Engineer: The target is a bacterial HTH-type transcriptional regulator: MMNQNEQHEADGVLNESREHFIQGMCTIAQFWGFPKAMGAVYGVVYLSDRPVGLNQLVELSGVTKGAVSTHVRALDRLGLVHKKIVVGDRRDFYTAETDFWKIVRNVLKEREKPEFDQALRTVGESRAMLKDMDGCEGECRERQAFCDERMKNMEEFFKMLDKLVATIVALDDLQQSTVGKVMGLFKGSID

The starting design is a 94-residue minibinder: MFRFFFFLLILFQEYTQNSLPTRVELFYEAENDPNTNPKDLREAKKDLREILKLFSKMVDEFEALAKYFGRFDGNSDSVRQFRRIKRRLRRFLQ

Here is the predicted structure of the unmutated complex.
Amino acid sequence: MMNQNEQHEADGVLNESREHFIQGMCTIAQFWGFPKAMGAVYGVVYLSDRPVGLNQLVELSGVTKGAVSTHVRALDRLGLVHKKIVVGDRRDFYTAETDFWKIVRNVLKEREKPEFDQALRTVGESRAMLKDMDGCEGECRERQAFCDERMKNMEEFFKMLDKLVATIVALDDLQQSTVGKVMGLFKGSID
Amino acid sequence: MFRFFFFLLILFQEYTQNSLPTRVELFYEAENDPNTNPKDLREAKKDLREILKLFSKMVDEFEALAKYFGRFDGNSDSVRQFRRIKRRLRRFLQ
């Protein structure tokens, strides 16, 4: 049986452990190019044993209410948290995604691929602009050819990456299709 | 930035070391279970073949990238590892 002093010491260690974990989530978020506050919000949801409301997120993360609302919606869009409907309660609640490989795939599809697609389009548009140049003769033509060759090489590299990303996305989509759902039923029937 | 490469590399590792071997094993277990619905088994086999085709394509694409970076060294360890994985997949797909 625990007395009050033992419970106070245990509560103190638990809170220190929680704060240390949340600090780690902030650091990881920054490494991945997310706001550190977004990492803090995820950390609070991840360590919650039940669905978390926005007011609790504000209290436990120390992030402003407006920022919490913004970050939790971004986390939901990226698949790191999920909105949970509680019957009889109009407030929004959130739970954490715990399949980390699913998180990796969702972040690739929802954030990394769109940013890469934009970079690839930018290179193509830049080359098109060189092709449309008027009044470029002599040394201008030499500089144009040099830049186009450099842009072409970057574009070829990006197109190799684009093929790889398309294949990875196709693998993920196949696993989630109705046919992939049938394979998941084999997993359940074997258990 | 380079986190894009990181995502691609860790997904490649997950698929080669965990996801694909696990699905092959589950398929064999289902194939050997007399209670398995034959129609479900045929659909699962078709799905597995498509997954393996896409996986083989992914390995080809990684090999092309590895050759691009090691253009003057056709004997790099990375290229040899990708070729080894490809040979294993081709034998399984037969």

How does it sit?

Analyst: Two binder helices lie against a largely helical, hydrophobic surface. In the first, Phe4, Phe7 and Leu8 cover target residues including Trp32, Leu108 and Val165, while Arg3 pairs with target Glu112 and Glu115. The second follows the target from Phe157 to Leu174. Nothing here has been made or assayed, so all structures and outcomes are computed.

Engineer: What does Leu8Trp/Asp47Leu/Lys57Tyr do to the binder?

Analyst: The modelled interface deteriorates sharply, and no reliable pose emerges. Leu8 originally nestles among target Leu108, Leu164 and Val165, where tryptophan may be too bulky. Lys57 touches target Thr167, and Asp47 has no stable partner. Without a pose, the cause stays uncertain. The starting design remains our reference, the best so far.

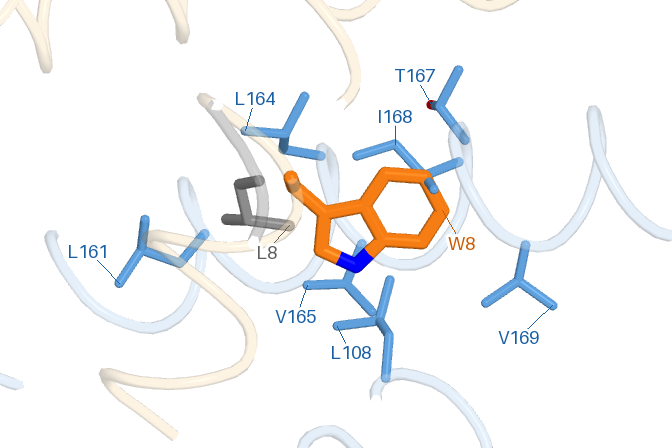
Leu8Trp laid onto the earlier pose near target Leu108, Leu164 and Val165, with the old side chain gray, the new one orange and target residues blue. Each close-up shows one of several predicted models, with close polar atoms joined by dashes; the description keeps to bonds found in a majority of the models.

Engineer: And Tyr15Lys/Arg23Leu/Asp47Glu?

Analyst: Predicted affinity is higher. Lys15 keeps the tyrosine's contact with target Leu171 and adds a salt bridge to Asp172 and a hydrogen bond to Gln175, despite the like charge of nearby Arg105. Position 23 moves from target Gln175 to Thr178 and Val179, a plausible home for leucine. The longer Glu47 reaches target Lys181 for a salt bridge and hydrogen-bonds to Thr178. Any could contribute, and all three enter the reference.

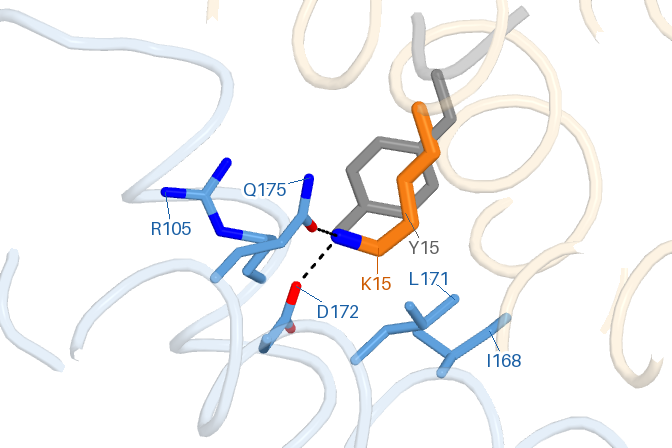
Tyr15Lys with target Arg105, Leu171, Asp172 and Gln175.

Engineer: Next comes Leu11Phe/Phe62Leu/Phe69Leu.

Analyst: That underperforms in silico. Phe11 gains target Trp101 but gives up Val104, Leu62 loses a marginal contact with target Leu164, and Leu69 still meets Phe157. Binder Leu8 also leaves target Leu164, suggesting that these size changes disturb the fit. The reference stands.

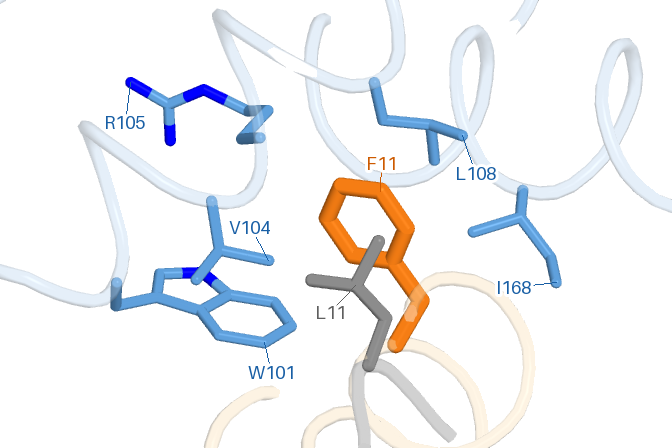
Leu11Phe with target Trp101, Val104, Arg105 and Leu108.

Engineer: What about Phe6Leu/Ile10Phe/Glu61Asn?

Analyst: The predicted effect is negative, so none is kept. Leu6 still touches target Trp32, and Phe10 trades target Val104 for Trp32. Asn61 hydrogen-bonds to the backbone of target Lys163 instead of to Thr167, perhaps because it is shorter than glutamate.

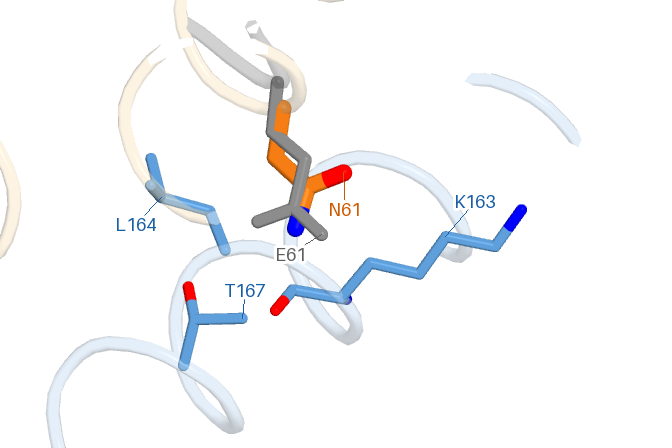
Glu61Asn with target Lys163, Leu164 and Thr167.

Engineer: How does Phe4Arg/Phe5Leu fare?

Analyst: Predicted affinity is far lower, with no dependable pose, and the pair is dropped. In the reference, Phe4 lies against target Leu108, Phe116, Leu161 and Val165, and Phe5 adjoins Leu161. Removing both rings may leave that greasy patch poorly covered in this design, but neither mutation can be blamed alone.

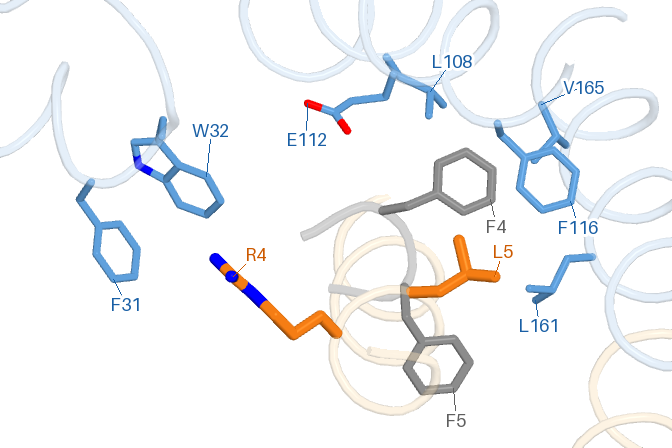
Phe4Arg/Phe5Leu laid onto the earlier pose near target Leu108, Phe116, Leu161 and Val165.

Engineer: And Lys15Phe/Glu61Asp/Tyr68Asp?

Analyst: These are expected to hurt. Phe15 stays beside target Asp172 but cannot form lysine's salt bridge or its hydrogen bond to Gln175. Asp61 loses the bond to target Thr167, and Asp68 only grazes Met160, which the tyrosine covers. Each loss may count, and the reference holds.

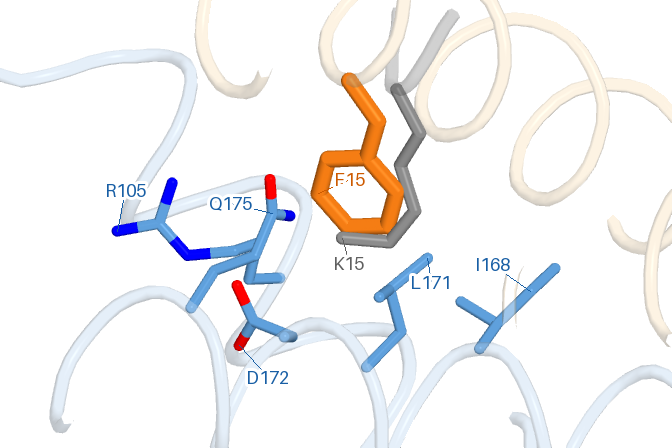
Lys15Phe with target Leu171, Asp172 and Gln175.

Engineer: What happens with Phe6Ile/Glu14Lys/Leu26Glu?

Analyst: The design underperforms in silico and is set aside. The pose shifts, with position 6 leaving target Trp32 and position 14 leaving Trp101. Glu26 merely brushes target Val182 and Met183, a nonpolar surface that probably suits leucine better than a charge.

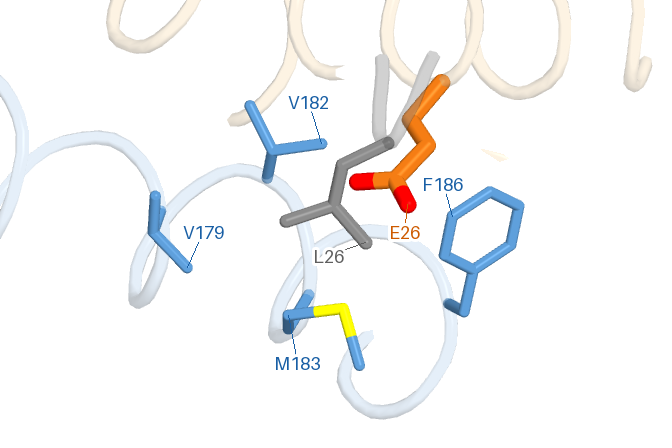
Leu26Glu with target Val182, Met183 and Phe186.

Engineer: Now Phe4Arg/Leu8Ile/Thr16Ile.

Analyst: The modelled interface improves, and this becomes the reference. The binder resettles: Arg4 leaves the hydrophobic patch for salt bridges with target Glu112 and Glu115, and lies against Phe31 and Trp32, though close to positive Arg111. Ile8 keeps target Leu108 while exchanging Leu164 and Val165 for Trp32 and Val104. Ile16 reaches target Leu171 and Asp172, where threonine has no lasting contact. Binder Phe2 and Phe5 take up target Phe116 and Leu108, which may be why arginine is accommodated this time.

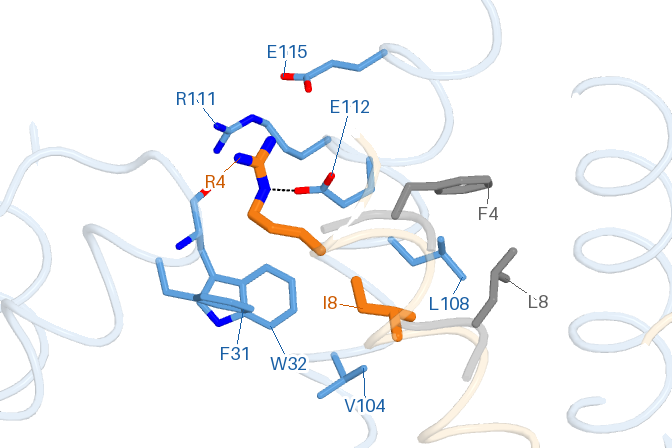
Phe4Arg/Leu8Ile with target Trp32, Val104, Leu108, Glu112 and Glu115.

Engineer: What does Glu47Asn/Glu61Leu/Tyr68Lys bring?

Analyst: Predicted affinity is about level, so the reference stays. Asn47 loses the salt bridge to target Lys181 but still bonds to Thr178. Leu61 keeps target Lys163 and Leu164 without the Thr167 hydrogen bond. Lys68 swaps target Phe157 and Met160 for a salt bridge with Glu156. Gains may offset losses, and neither lost bond looks indispensable.

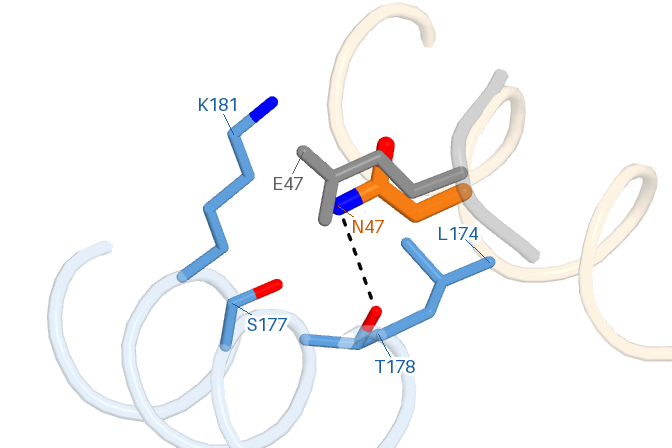
Glu47Asn with target Leu174, Ser177, Thr178 and Lys181.

Engineer: And Phe5Leu/Glu61Gln?

Analyst: The predicted effect is positive, and both carry forward. Leu5 retains target Phe116 and Val165 while releasing Leu108 and Glu112. Gln61 preserves glutamate's contacts, including the hydrogen bond to target Thr167, and binder Phe12 gains target Trp101. These contacts don't clearly explain the gain. Arg4 and Leu5, so damaging together earlier, now coexist, perhaps because the pose has changed.

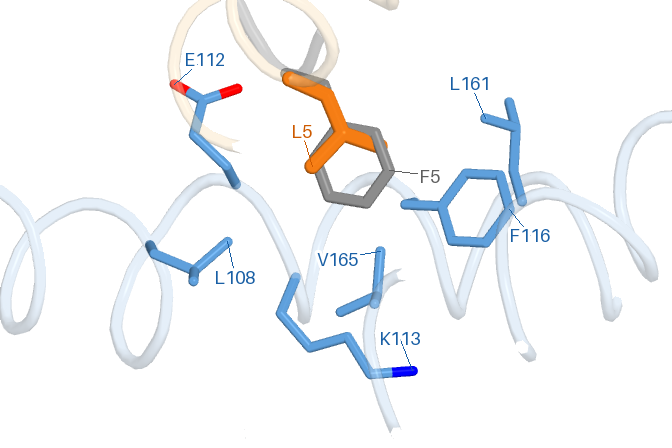
Phe5Leu with target Leu108, Glu112, Phe116 and Val165.

Engineer: How about Ser19Val/Leu41Ile?

Analyst: Predicted affinity drops steeply, and both are discarded. Val19 touches target Gln175 more fully than serine, but Ile41 loses Leu185, and binder Phe2, Ile8 and Phe27 each give up a contact. Both new side chains branch near the backbone, which might strain the helices, though the contacts hardly explain so large a drop.

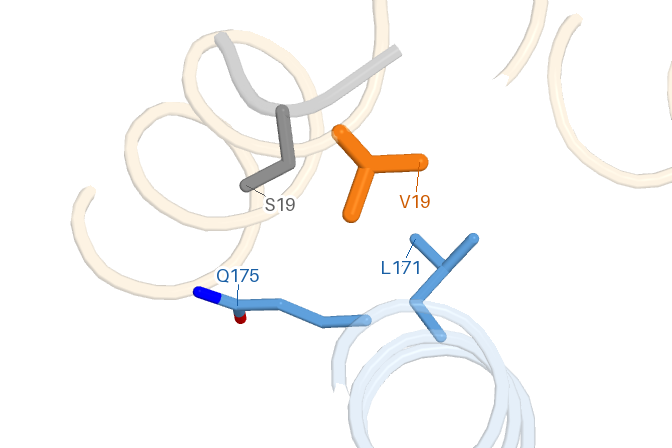
Ser19Val with target Leu171 and Gln175.

Engineer: Then Arg3Ile/Leu9Gln/Glu29Gln?

Analyst: The modelled interface deteriorates, leaving the reference in place. Ile3 loses a faint contact with target Phe31, and Gln29 stays on Phe186. Gln9 keeps leucine's neighbours, target Leu164, Val165 and Ile168, but puts a polar amide among them, which is probably costly. Binder Phe62 also loses target Leu164 and Ile168.

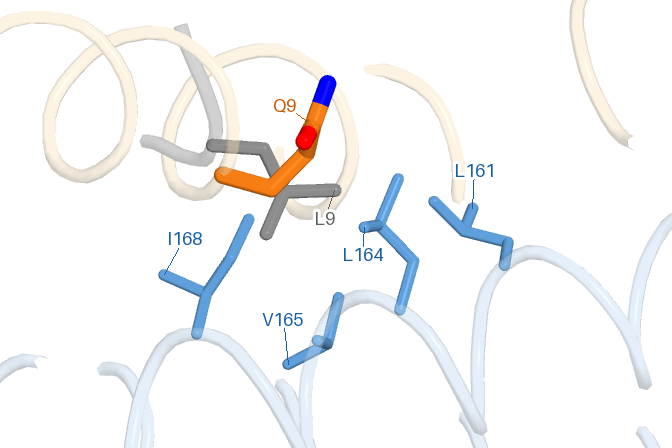
Leu9Gln with target Leu164, Val165 and Ile168.

Engineer: What is predicted for Phe6His/Leu54Phe/Phe55Arg?

Analyst: They are expected to hurt and are not adopted. Phe54 adds target Leu174 to Ala170 and Leu171, and Arg55 keeps Leu171 while hydrogen-bonding to Gln175. However, His6 loses the phenylalanine's hold on target Phe157 and Leu161. That lost hydrophobic cover may outweigh the additions.

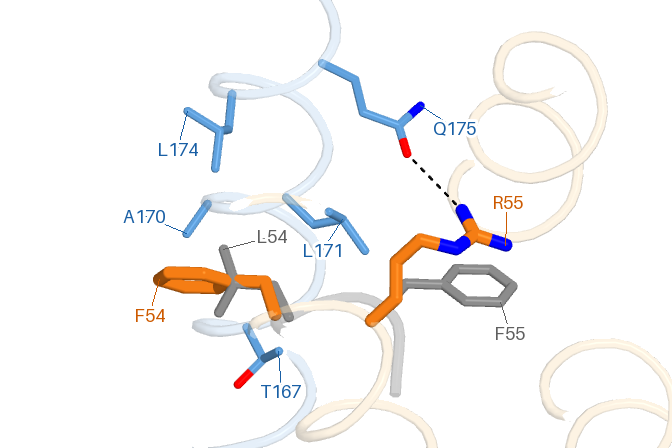
Leu54Phe/Phe55Arg with target Ala170, Leu171, Leu174 and Gln175.

Engineer: And Lys15Arg/Leu54Asn?

Analyst: The predicted effect is essentially neutral, so nothing is replaced. Like lysine, Arg15 rests against target Trp101 and pairs with Asp172, suggesting that either positive side chain serves. Asn54 gives up target Ala170 but keeps Leu171.

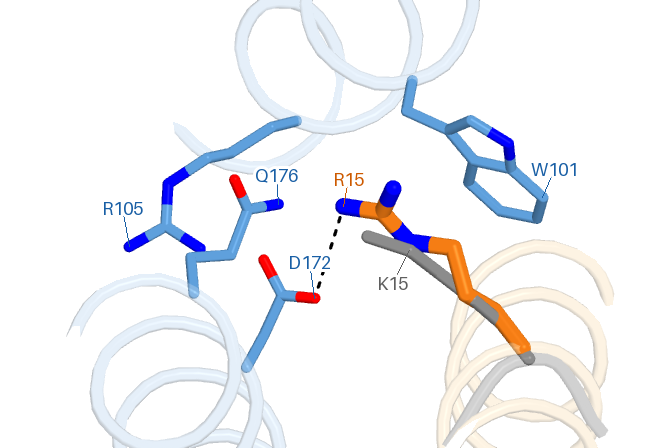
Lys15Arg with target Trp101 and Asp172.

Engineer: What about Leu5Arg/Ile8His?

Analyst: The pair underperforms badly in silico and is rejected. Arg5 abandons target Phe116 and Val165 for salt bridges with Glu112 and Glu115. His8 hydrogen-bonds to target Glu112 but loses Val104 and Leu108. The new polar bonds apparently cannot repay the lost nonpolar contacts.

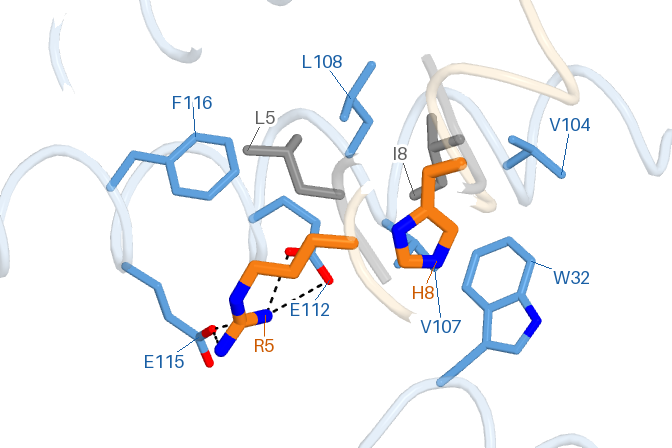
Leu5Arg/Ile8His with target Val104, Leu108, Glu112, Glu115 and Phe116.

Engineer: And Lys15Ser/Ala44Leu/Phe55Leu?

Analyst: Predicted affinity is lower, and the reference is retained. Leu44 reaches target Val182 and Leu185, whereas alanine skims Thr178 and Lys181, and Leu55 keeps Leu171. Ser15 still touches target Trp101 but loses the Asp172 salt bridge. As with Phe15, the missing charge is a plausible cause.

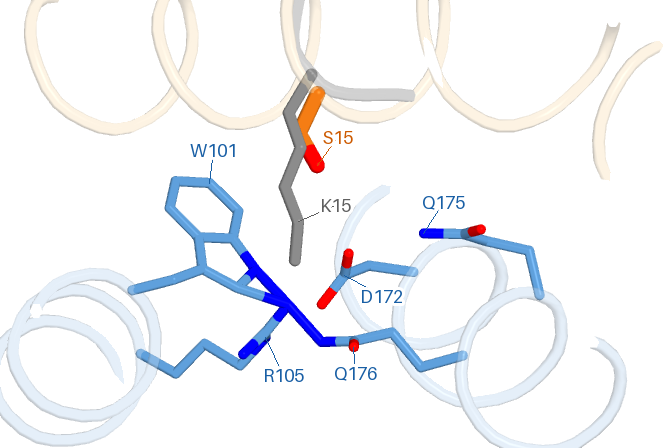
Lys15Ser with target Trp101 and Asp172.

Engineer: Which design is best overall?

Analyst: The one carrying Phe4Arg/Phe5Leu/Leu8Ile/Tyr15Lys/Thr16Ile/Arg23Leu/Asp47Glu/Glu61Gln. It far outperforms the start in silico, with a confidently modelled interface.

Its sequence is: MFRRLFFILILFQEKIQNSLPTLVELFYEAENDPNTNPKDLREAKKELREILKLFSKMVDQFEALAKYFGRFDGNSDSVRQFRRIKRRLRRFLQ

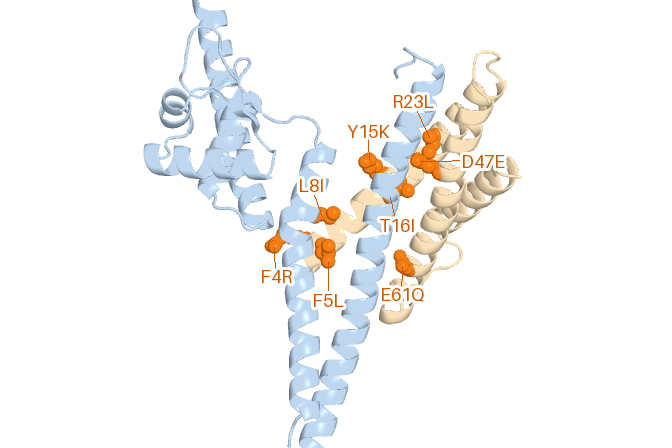
The final complex, with the target pale blue, the binder pale orange and side chains that differ from the start as orange spheres.

Engineer: So what does this target want from a binder?

Analyst: The predictions favor a long hydrophobic face with a few well-placed charges, although mutations come in groups, so individual roles are inferred. Binder Phe2 and Phe6 cover target Phe157 and Leu161. Aliphatic residues at 5, 8 and 9 meet target Phe116, Leu108 and Val165, and Phe12 spans Trp101 and Ile168. Further along, binder Leu23, Leu26, Phe27 and Leu41 cover the target from Thr178 to Leu185, while Ile51, Met58, Phe62 and Leu65 line its stretch from Phe157 to Thr178.

Among polar residues, the predictions favor lysine or arginine at 15 facing target Asp172, and arginine at 4 facing Glu112 and Glu115, provided its neighbours cover the hydrophobic patch. Glutamate at 47 and glutamine at 61 fit well, though their bonds appear negotiable.

The predictions argue against polar residues at 5, 8, 9 or 26, tryptophan at 8, replacing Phe6, shortening 61 to aspartate or asparagine, and combining valine at 19 with isoleucine at 41. Above all, avoid buying a new polar bond at the cost of the central hydrophobic contacts.